Some protein surfaces give a binder little to grip by charge. This one is the greasy rim around the active site of a thioredoxin family protein from Candidatus Helarchaeota archaeon, where thioredoxins carry the Trp-Cys-Gly-Pro-Cys motif used for disulfide exchange. Most of what it offers is hydrophobic side chain and bare loop backbone, with only a few charges at the edges. A binder has to cover the greasy part, satisfy the backbone, and avoid burying a charge with no partner. The binder here is a nanobody. All the structures and binding effects below are computed estimates, and nothing has been confirmed at the bench.

Target sequence: MVKEFMEAEFKELIEKEPLVLVDYSAVWCGPCKMQHEVLDELEKKLDNVKIITIDIDKNLRMAQELSIHAVPTLQFFKDGKLVVFKTDEGDIDRLVGLRSADILEDLINRLAQQETEESA

Starting nanobody: QVQLVESGGGLVQAGGSLRLSCAASGYTSSIDVMGWFRQAPGKEREGVAAMRLRSGSTLYADSVKGRFTISRDKGKNTVYLQMDSLKPEDTATYYCAALTDDGGYYYERQWGQGTQVTVSS

Structure prediction before any mutation:
Amino acid sequence: MVKEFMEAEFKELIEKEPLVLVDYSAVWCGPCKMQHEVLDELEKKLDNVKIITIDIDKNLRMAQELSIHAVPTLQFFKDGKLVVFKTDEGDIDRLVGLRSADILEDLINRLAQQETEESA
Amino acid sequence: QVQLVESGGGLVQAGGSLRLSCAASGYTSSIDVMGWFRQAPGKEREGVAAMRLRSGSTLYADSVKGRFTISRDKGKNTVYLQMDSLKPEDTATYYCAALTDDGGYYYERQWGQGTQVTVSS
């Protein structure tokens, strides 16, 4: 089961784990429940990512600071840094809305294979 | 797009009661959850009570269970917070909040402007 974290625990986690997938969620959110089911399956299948959930209503300062206004929203952290995806329409640092296991597994595996010093 | 308007805040003595109202307008058919948060000076905003509008299911913070009751008008998008046995520590700005469904892929959080509740000892 994907574990719920609070902001303080999250900050410690991203320093320790090479790749973290964060699910921002709220209670009584239908698509969030569906996203949790996908993430639970991925957690059982994969050993190259740490997956956590953060309830935005229990972490309102963090949610406001990160401008999380919609749930579910996903972010990746690699080697302590927020992952930014480059797209044709610009850079994005989050996935808003329900995502399939196939899409997330592909992203996880590609991010986990990248070198720790990415072109910087 | 949804607008939330709170009313009913004020000054009350400890042990007293207040009833807050929140009227939703705009695209109210998208609202699945309505509820109340509060923020005391110097503290983070916290959840107080929530209701899933279709089922009437409710959820309360432990600190208010048995004293506060969330309810709604049937057929309307107005929710109420009946606050009984008020304590000085209930003093806060109370915010109405909603979760709105956007196409089944995500919910968006909506906030009201807030109403002040002050409980004197």

Numbering runs straight along each chain, so it isn't a standard antibody scheme. On the target, Trp28 is the big exposed aromatic, with Cys29, Gly30 and Pro31 beside it. Ala70, Val71 and Pro72 form one neighbouring loop, and Val96, Gly97 and Leu98 another. Asp57 and Leu60 sit at the far edge. In the starting nanobody, Val33, Ala50, Arg52, Ser57 and Leu59 covered Trp28, the CDR3 lay across the loops, and Arg109 made a salt bridge with Asp57.

The first mutant was D32A/Y105L/Y106S. Asp32 in CDR1 had no steady contact with the target. In CDR3, Tyr105 made a backbone-to-backbone hydrogen bond with Leu98, and Tyr106 lay against Ala70, Val96 and Gly97. Predicted binding went up by a large margin over the parent sequence, so all three swaps were carried forward. Leu105 kept the backbone bond and also packed on Leu98, while Ser106 made only light contact. A greasy side chain next to Leu98 may have helped, but the three swaps can't be separated.

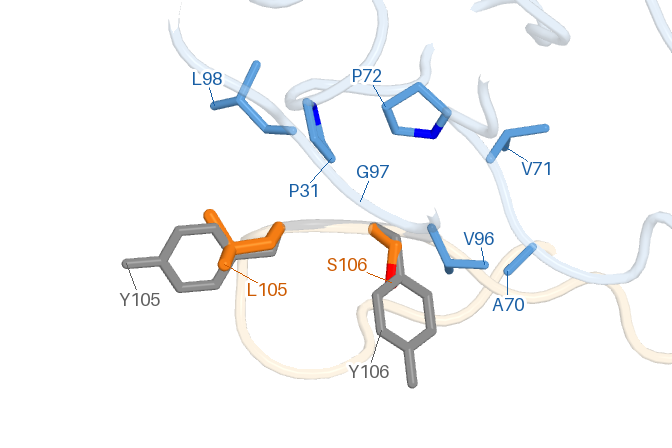
Close-up of Y105L and Y106S, with the old side chains in gray, the new ones in orange and target residues including Pro31, Ala70, Val71, Gly97 and Leu98 in blue. Dashes in these pictures mark polar contacts in a single prediction; the text follows the consensus of the predictions, so the two can differ.

Next came A50R/S106R/R109S. Ala50 in CDR2 packed on Trp28, Ser106 brushed the Pro31 and Val71 area, and Arg109 held Asp57 by its charge and His69 through the backbone. I'd classify this mutant as strongly affinity-reducing, going by the prediction. The model couldn't settle on a placement, so there are no new contacts to read. Losing the positive partner of Asp57 probably hurt, alongside two added arginines.

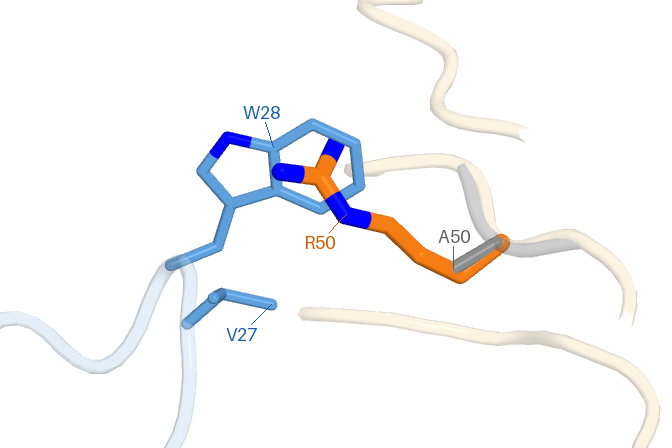
Close-up of A50R near the target's Val27 and Trp28, with the variant laid onto the earlier design's pose.

V33A/E108I/R109P touched three places on the parent sequence: Val33 against Trp28, Glu108 lightly against His69 and Ala70, and Arg109 on Asp57 and His69. Were these swaps adopted, the target would be expected to be held far more weakly. Again no reliable pose came out. Proline can't form the salt bridge to Asp57, which is one likely reason among three swaps.

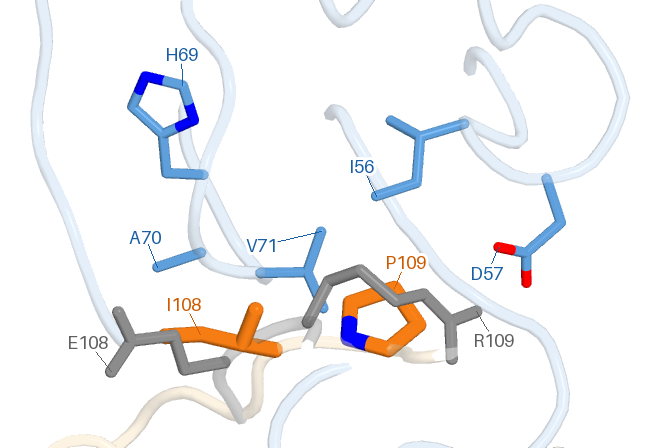
Close-up of E108I and R109P, with the target's Asp57, His69 and Ala70 among the residues drawn.

M51H/S57G/L105I changed two CDR2 residues that only grazed Trp28, plus Leu105, which bonded to Leu98 through its backbone and packed on it. According to the structural model, this combination decreased binding, clearly but not drastically. His51 and Gly57 still grazed Trp28. Ile105 kept the backbone bond but lost the packing on Leu98, which may be part of the cost.

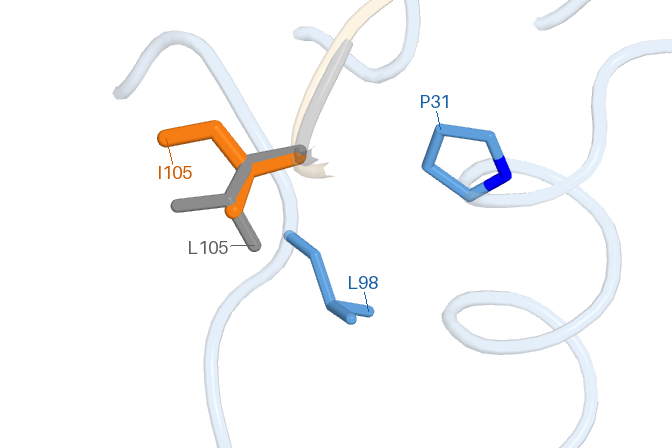
Close-up of L105I beside the target's Pro31 and Leu98.

V33A then came up by itself, so the effect belongs to one side chain, the valine packed on Trp28. This variant probably binds much worse than the parent sequence, by the same kind of prediction. Ala33 barely reached Trp28. The model also no longer placed Arg52 near the target's Lys33, and easing that repulsion evidently didn't compensate. The smaller side chain presumably covers too little of the tryptophan.

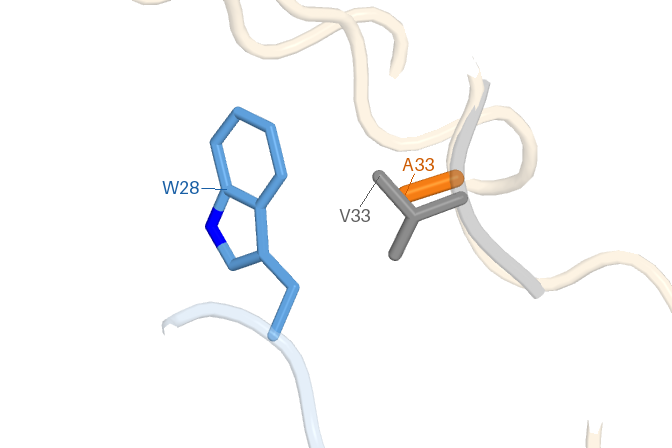
Close-up of V33A at the target's Trp28.

R52D/S106Y/Y107M altered Arg52, which packed on Trp28 but sat near the like-charged Lys33, along with Ser106 and Tyr107. Tyr107 packed on Cys29 and Pro31 and shared a backbone-to-backbone bond with Val71. The predicted affinity was a plain decline from the parent sequence. Oddly, the contacts looked fine: Asp52 still packed on Trp28, Tyr106 covered Ala70, Val96 and Gly97, and Met107 kept everything Tyr107 had done. Nothing in them explains the drop.

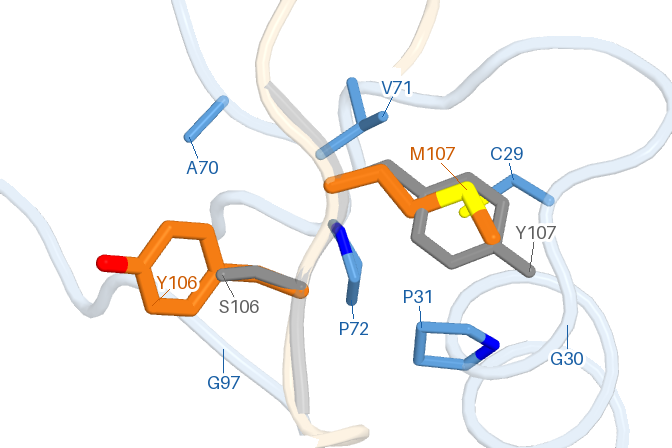
Close-up of S106Y and Y107M, with the target's Cys29, Pro31, Ala70 and Val71 among the residues drawn.

T58I/G104D/S106N worked at lightly touching positions: Thr58 near Trp28, Gly104 near Pro31, and Ser106 over Pro31, Val71, Pro72 and Gly97. Predicted binding fell a long way below the parent sequence. No trustworthy pose emerged, so the contacts can't assign blame. Putting a charged Asp104 near a proline is a plausible problem, though not an isolated one.

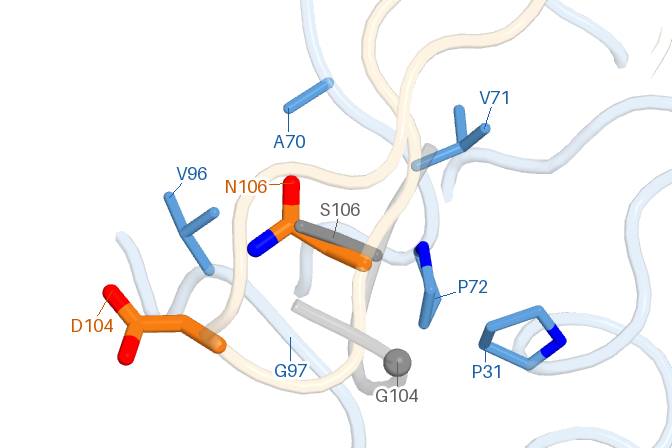
Close-up of G104D and S106N, with the target's Pro31, Ala70, Val71 and Gly97 among the residues drawn.

S57D was a single swap in CDR2, where Ser57 only grazed Trp28. The mutant classified as affinity-enhancing in the model, by a plain margin, and S57D joined the parent sequence. Asp57 of the binder now packed on Trp28, and the side chain of Tyr107 gained a hydrogen bond to the backbone of Gly30. Ala50 lost its packing on Trp28, and Arg52 was no longer close to Lys33. The extra hydrogen bond is a reasonable candidate for the gain.

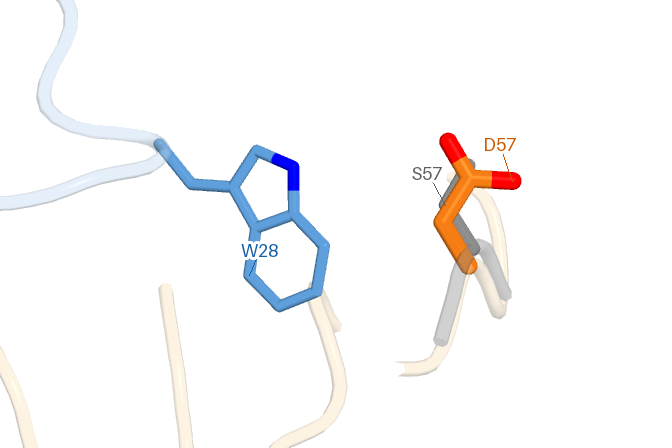
Close-up of S57D at the target's Trp28.

L105I/S106R/Y107H hit the middle of CDR3: Leu105 on Leu98, Ser106 in its light contact with the loops, and Tyr107 with its packing on Cys29 and Pro31 and its bonds to Gly30 and Val71. With these adopted, the target would be held much more weakly, the prediction says. There was no dependable pose. Arginine brings bulk and charge to a mostly nonpolar patch, which probably didn't help.

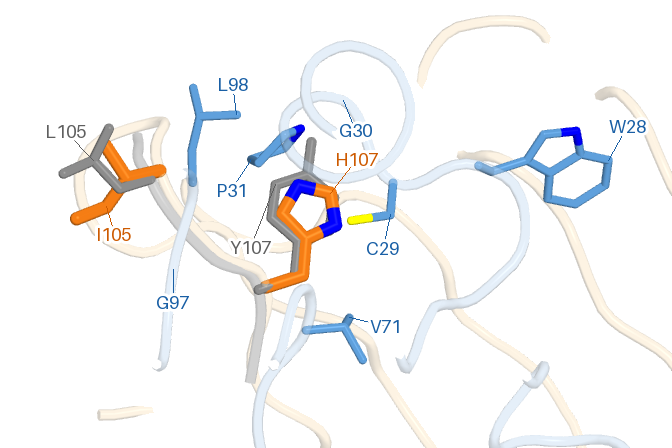
Close-up of L105I and Y107H, with the target's Cys29, Gly30, Pro31, Val71 and Leu98 among the residues drawn.

S106D tested that same patch with one swap, replacing a small neutral serine that lightly touched Pro31, Val71, Pro72 and Gly97. The structural model had it decreasing binding severely. Asp106 touched those residues and also Ala70 and Val96, still only lightly, so contact wasn't what went missing. The likelier cost is a negative charge pressed against a nonpolar surface with no partner.

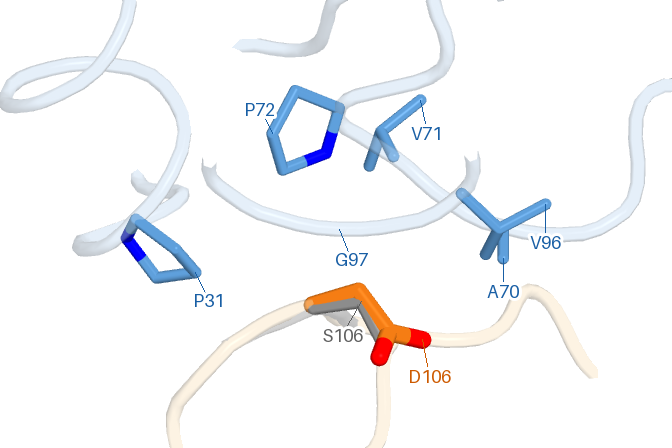
Close-up of S106D, with the target's Pro31, Ala70, Val71, Pro72 and Gly97 among the residues drawn.

L105M was another single swap, at the residue that bonded to Leu98 through its backbone and packed on it. It probably binds about as well as the parent sequence, according to the prediction, so Leu105 stayed. Met105 kept both contacts, although Arg52 again sat close to Lys33. Both side chains are nonpolar and similar in size, which fits the flat result.

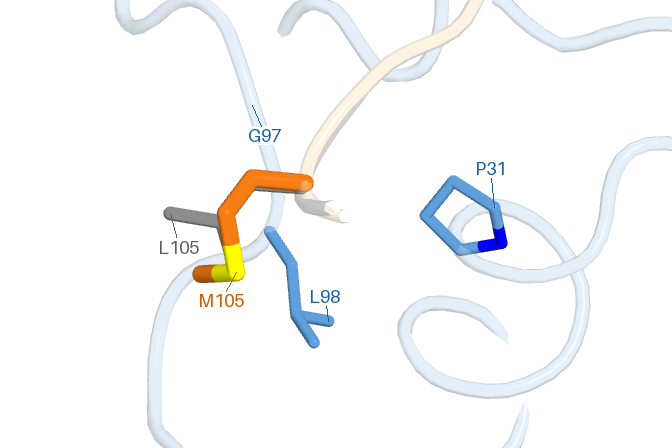
Close-up of L105M beside the target's Pro31, Gly97 and Leu98.

V33W/G104V/R109L replaced Val33 on Trp28, Gly104 near Pro31, and Arg109 on Asp57 and His69. The predicted affinity showed a steep decline from the parent sequence, with no pose worth reading. Leucine has no charge to offer Asp57, so the lost salt bridge is a fair suspect, but the other two swaps may share the blame.

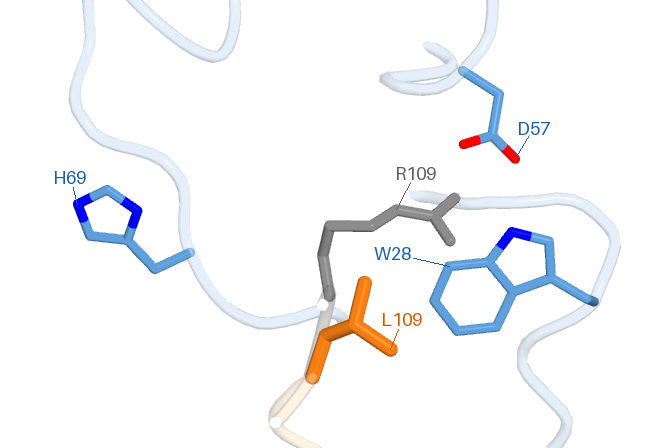
Close-up of R109L, with the target's Trp28, Asp57 and His69 drawn.

D57S/L105Q/E108W put serine back at position 57, where the aspartate had packed on Trp28. It also replaced Leu105 on Leu98, and Glu108, which barely met His69 and Ala70. Predicted binding was plainly up on the parent sequence, and all three swaps were kept. Ser57 still packed on Trp28, Gln105 kept only the backbone bond to Leu98, and Trp108 now packed on His69 and Ala70. That new aromatic contact is the most visible gain, though the credit is shared.

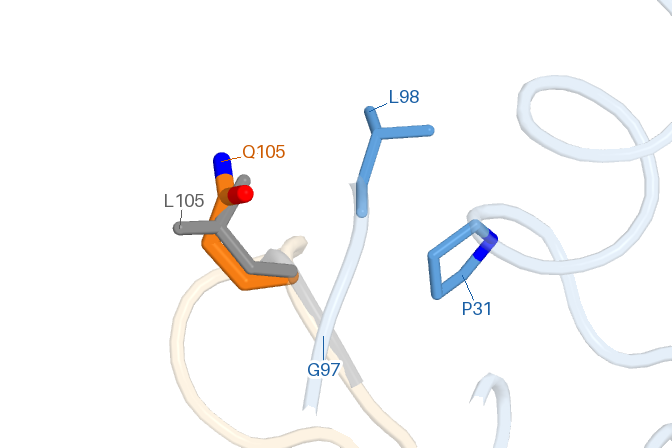
Close-up of L105Q beside the target's Pro31, Gly97 and Leu98.

Y107G removed a whole side chain, the one that packed on Cys29 and Pro31 and bonded to the backbone of Gly30. This mutant came out as strongly affinity-reducing in the prediction, and the model lost confidence in the pose altogether. With a single swap, the loss traces to Tyr107. Glycine has no side chain to fill that space or make that bond.

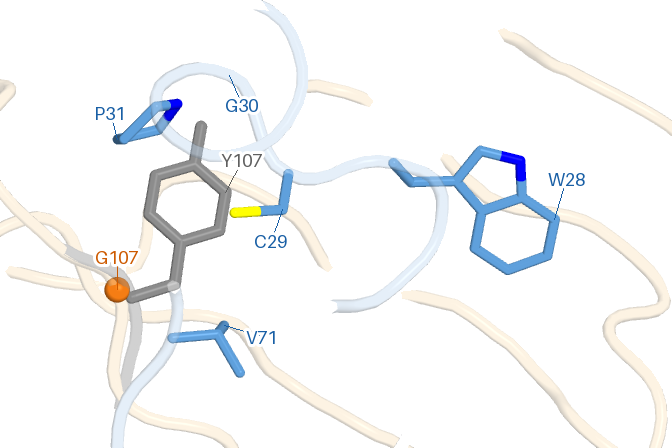
Close-up of Y107G, with the target's Cys29, Gly30, Pro31 and Val71 among the residues drawn.

L59F/S106A/Y107F was gentler on paper. Leu59 packed on Val27 and Trp28, Ser106 made its light contacts, and Tyr107 was as before. If adopted, it would be expected to hold the target far more weakly. Phe59 kept Trp28 but lost Val27, Ala106 changed nothing visible, and Ser57 no longer packed on Trp28. Phe107 kept its packing and its backbone bond to Val71, but without a hydroxyl it lost the bond to Gly30, a likely contributor.

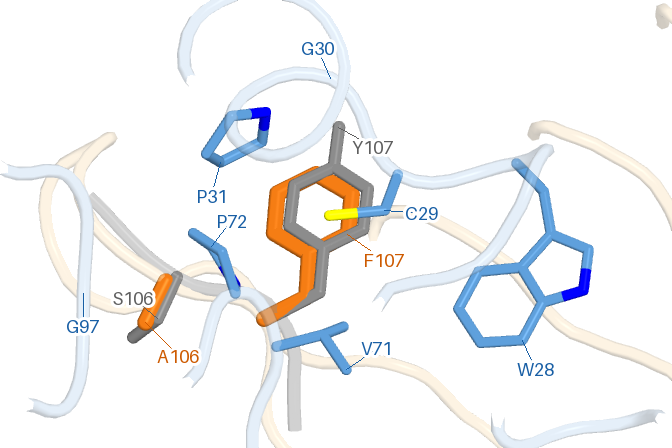
Close-up of S106A and Y107F, with the target's Cys29, Gly30, Pro31 and Val71 among the residues drawn.

V33I/R52Y/W108N changed two residues packed on Trp28, Val33 and Arg52, as well as Trp108 on His69 and Ala70. The structural model again pointed to a large decrease in binding, without a usable pose. Asparagine is smaller and more polar than tryptophan, which may matter here, but this mutant alone can't show it.

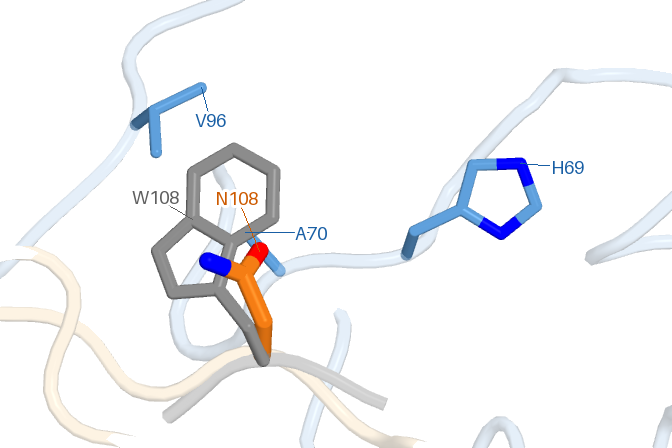
Close-up of W108N from the mutant V33I/R52Y/W108N, with the target's His69, Ala70 and Val96 drawn.

W108N on its own removed only the tryptophan packed on His69 and Ala70. It probably binds much worse than the parent sequence, again as a computed estimate. Asn108 barely touched those two residues. Phe37 lost its packing on Leu60 and Glu44 its packing on Arg61, while Ala50 regained Trp28. Losing the large aromatic surface is the simplest explanation.

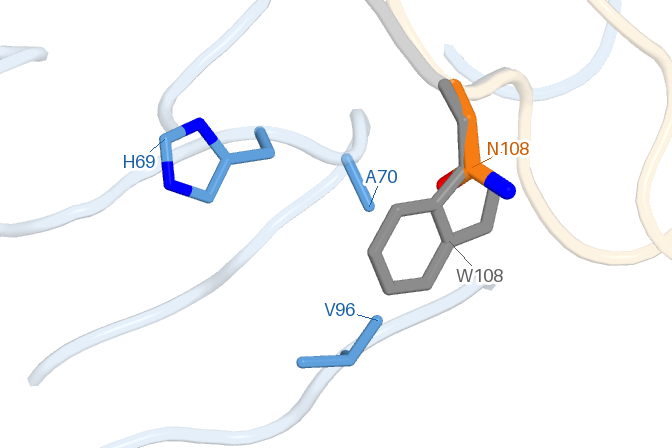
Close-up of W108N as a single swap, with the target's His69, Ala70 and Val96 drawn.

That left the D57S/L105Q/E108W mutant as the best overall, predicted to bind far better than the start. It differs from the starting nanobody by D32A, Y105Q, Y106S and E108W.

Final sequence: QVQLVESGGGLVQAGGSLRLSCAASGYTSSIAVMGWFRQAPGKEREGVAAMRLRSGSTLYADSVKGRFTISRDKGKNTVYLQMDSLKPEDTATYYCAALTDDGGQSYWRQWGQGTQVTVSS

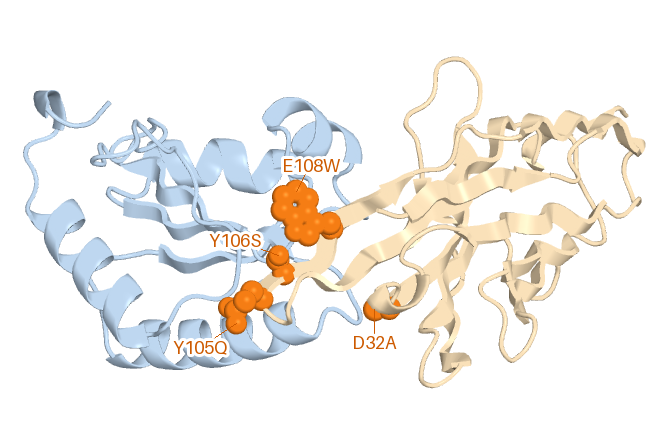
The whole final complex, with the target in pale blue, the binder in pale orange and the side chains that differ from the start as orange spheres.

So what does this target want from a binder? The predictions favor a compact greasy residue on Trp28. Val33 did that job, alanine was clearly too small, and isoleucine and tryptophan appeared only in failed combinations. They favor tyrosine at 107, for packing on Cys29 and Pro31 plus the bond to Gly30. Glycine failed alone, while phenylalanine, histidine and methionine all lost in company. At 108 they favor a large aromatic on His69 and Ala70, clearly over asparagine.

Arg109 looks worth keeping for Asp57, since serine, proline and leucine all did badly there, though never alone. Position 106 seems to want something small and uncharged. Aspartate failed by itself, and the other replacements lost only in mixed sets. Position 105 is more forgiving: leucine and methionine came out level, and glutamine arrived in a winning set. Serine and aspartate both served at 57. Above all, avoid placing an unpaired charge against the nonpolar loops, or trimming the side chains that cover Trp28, Pro31 and Ala70.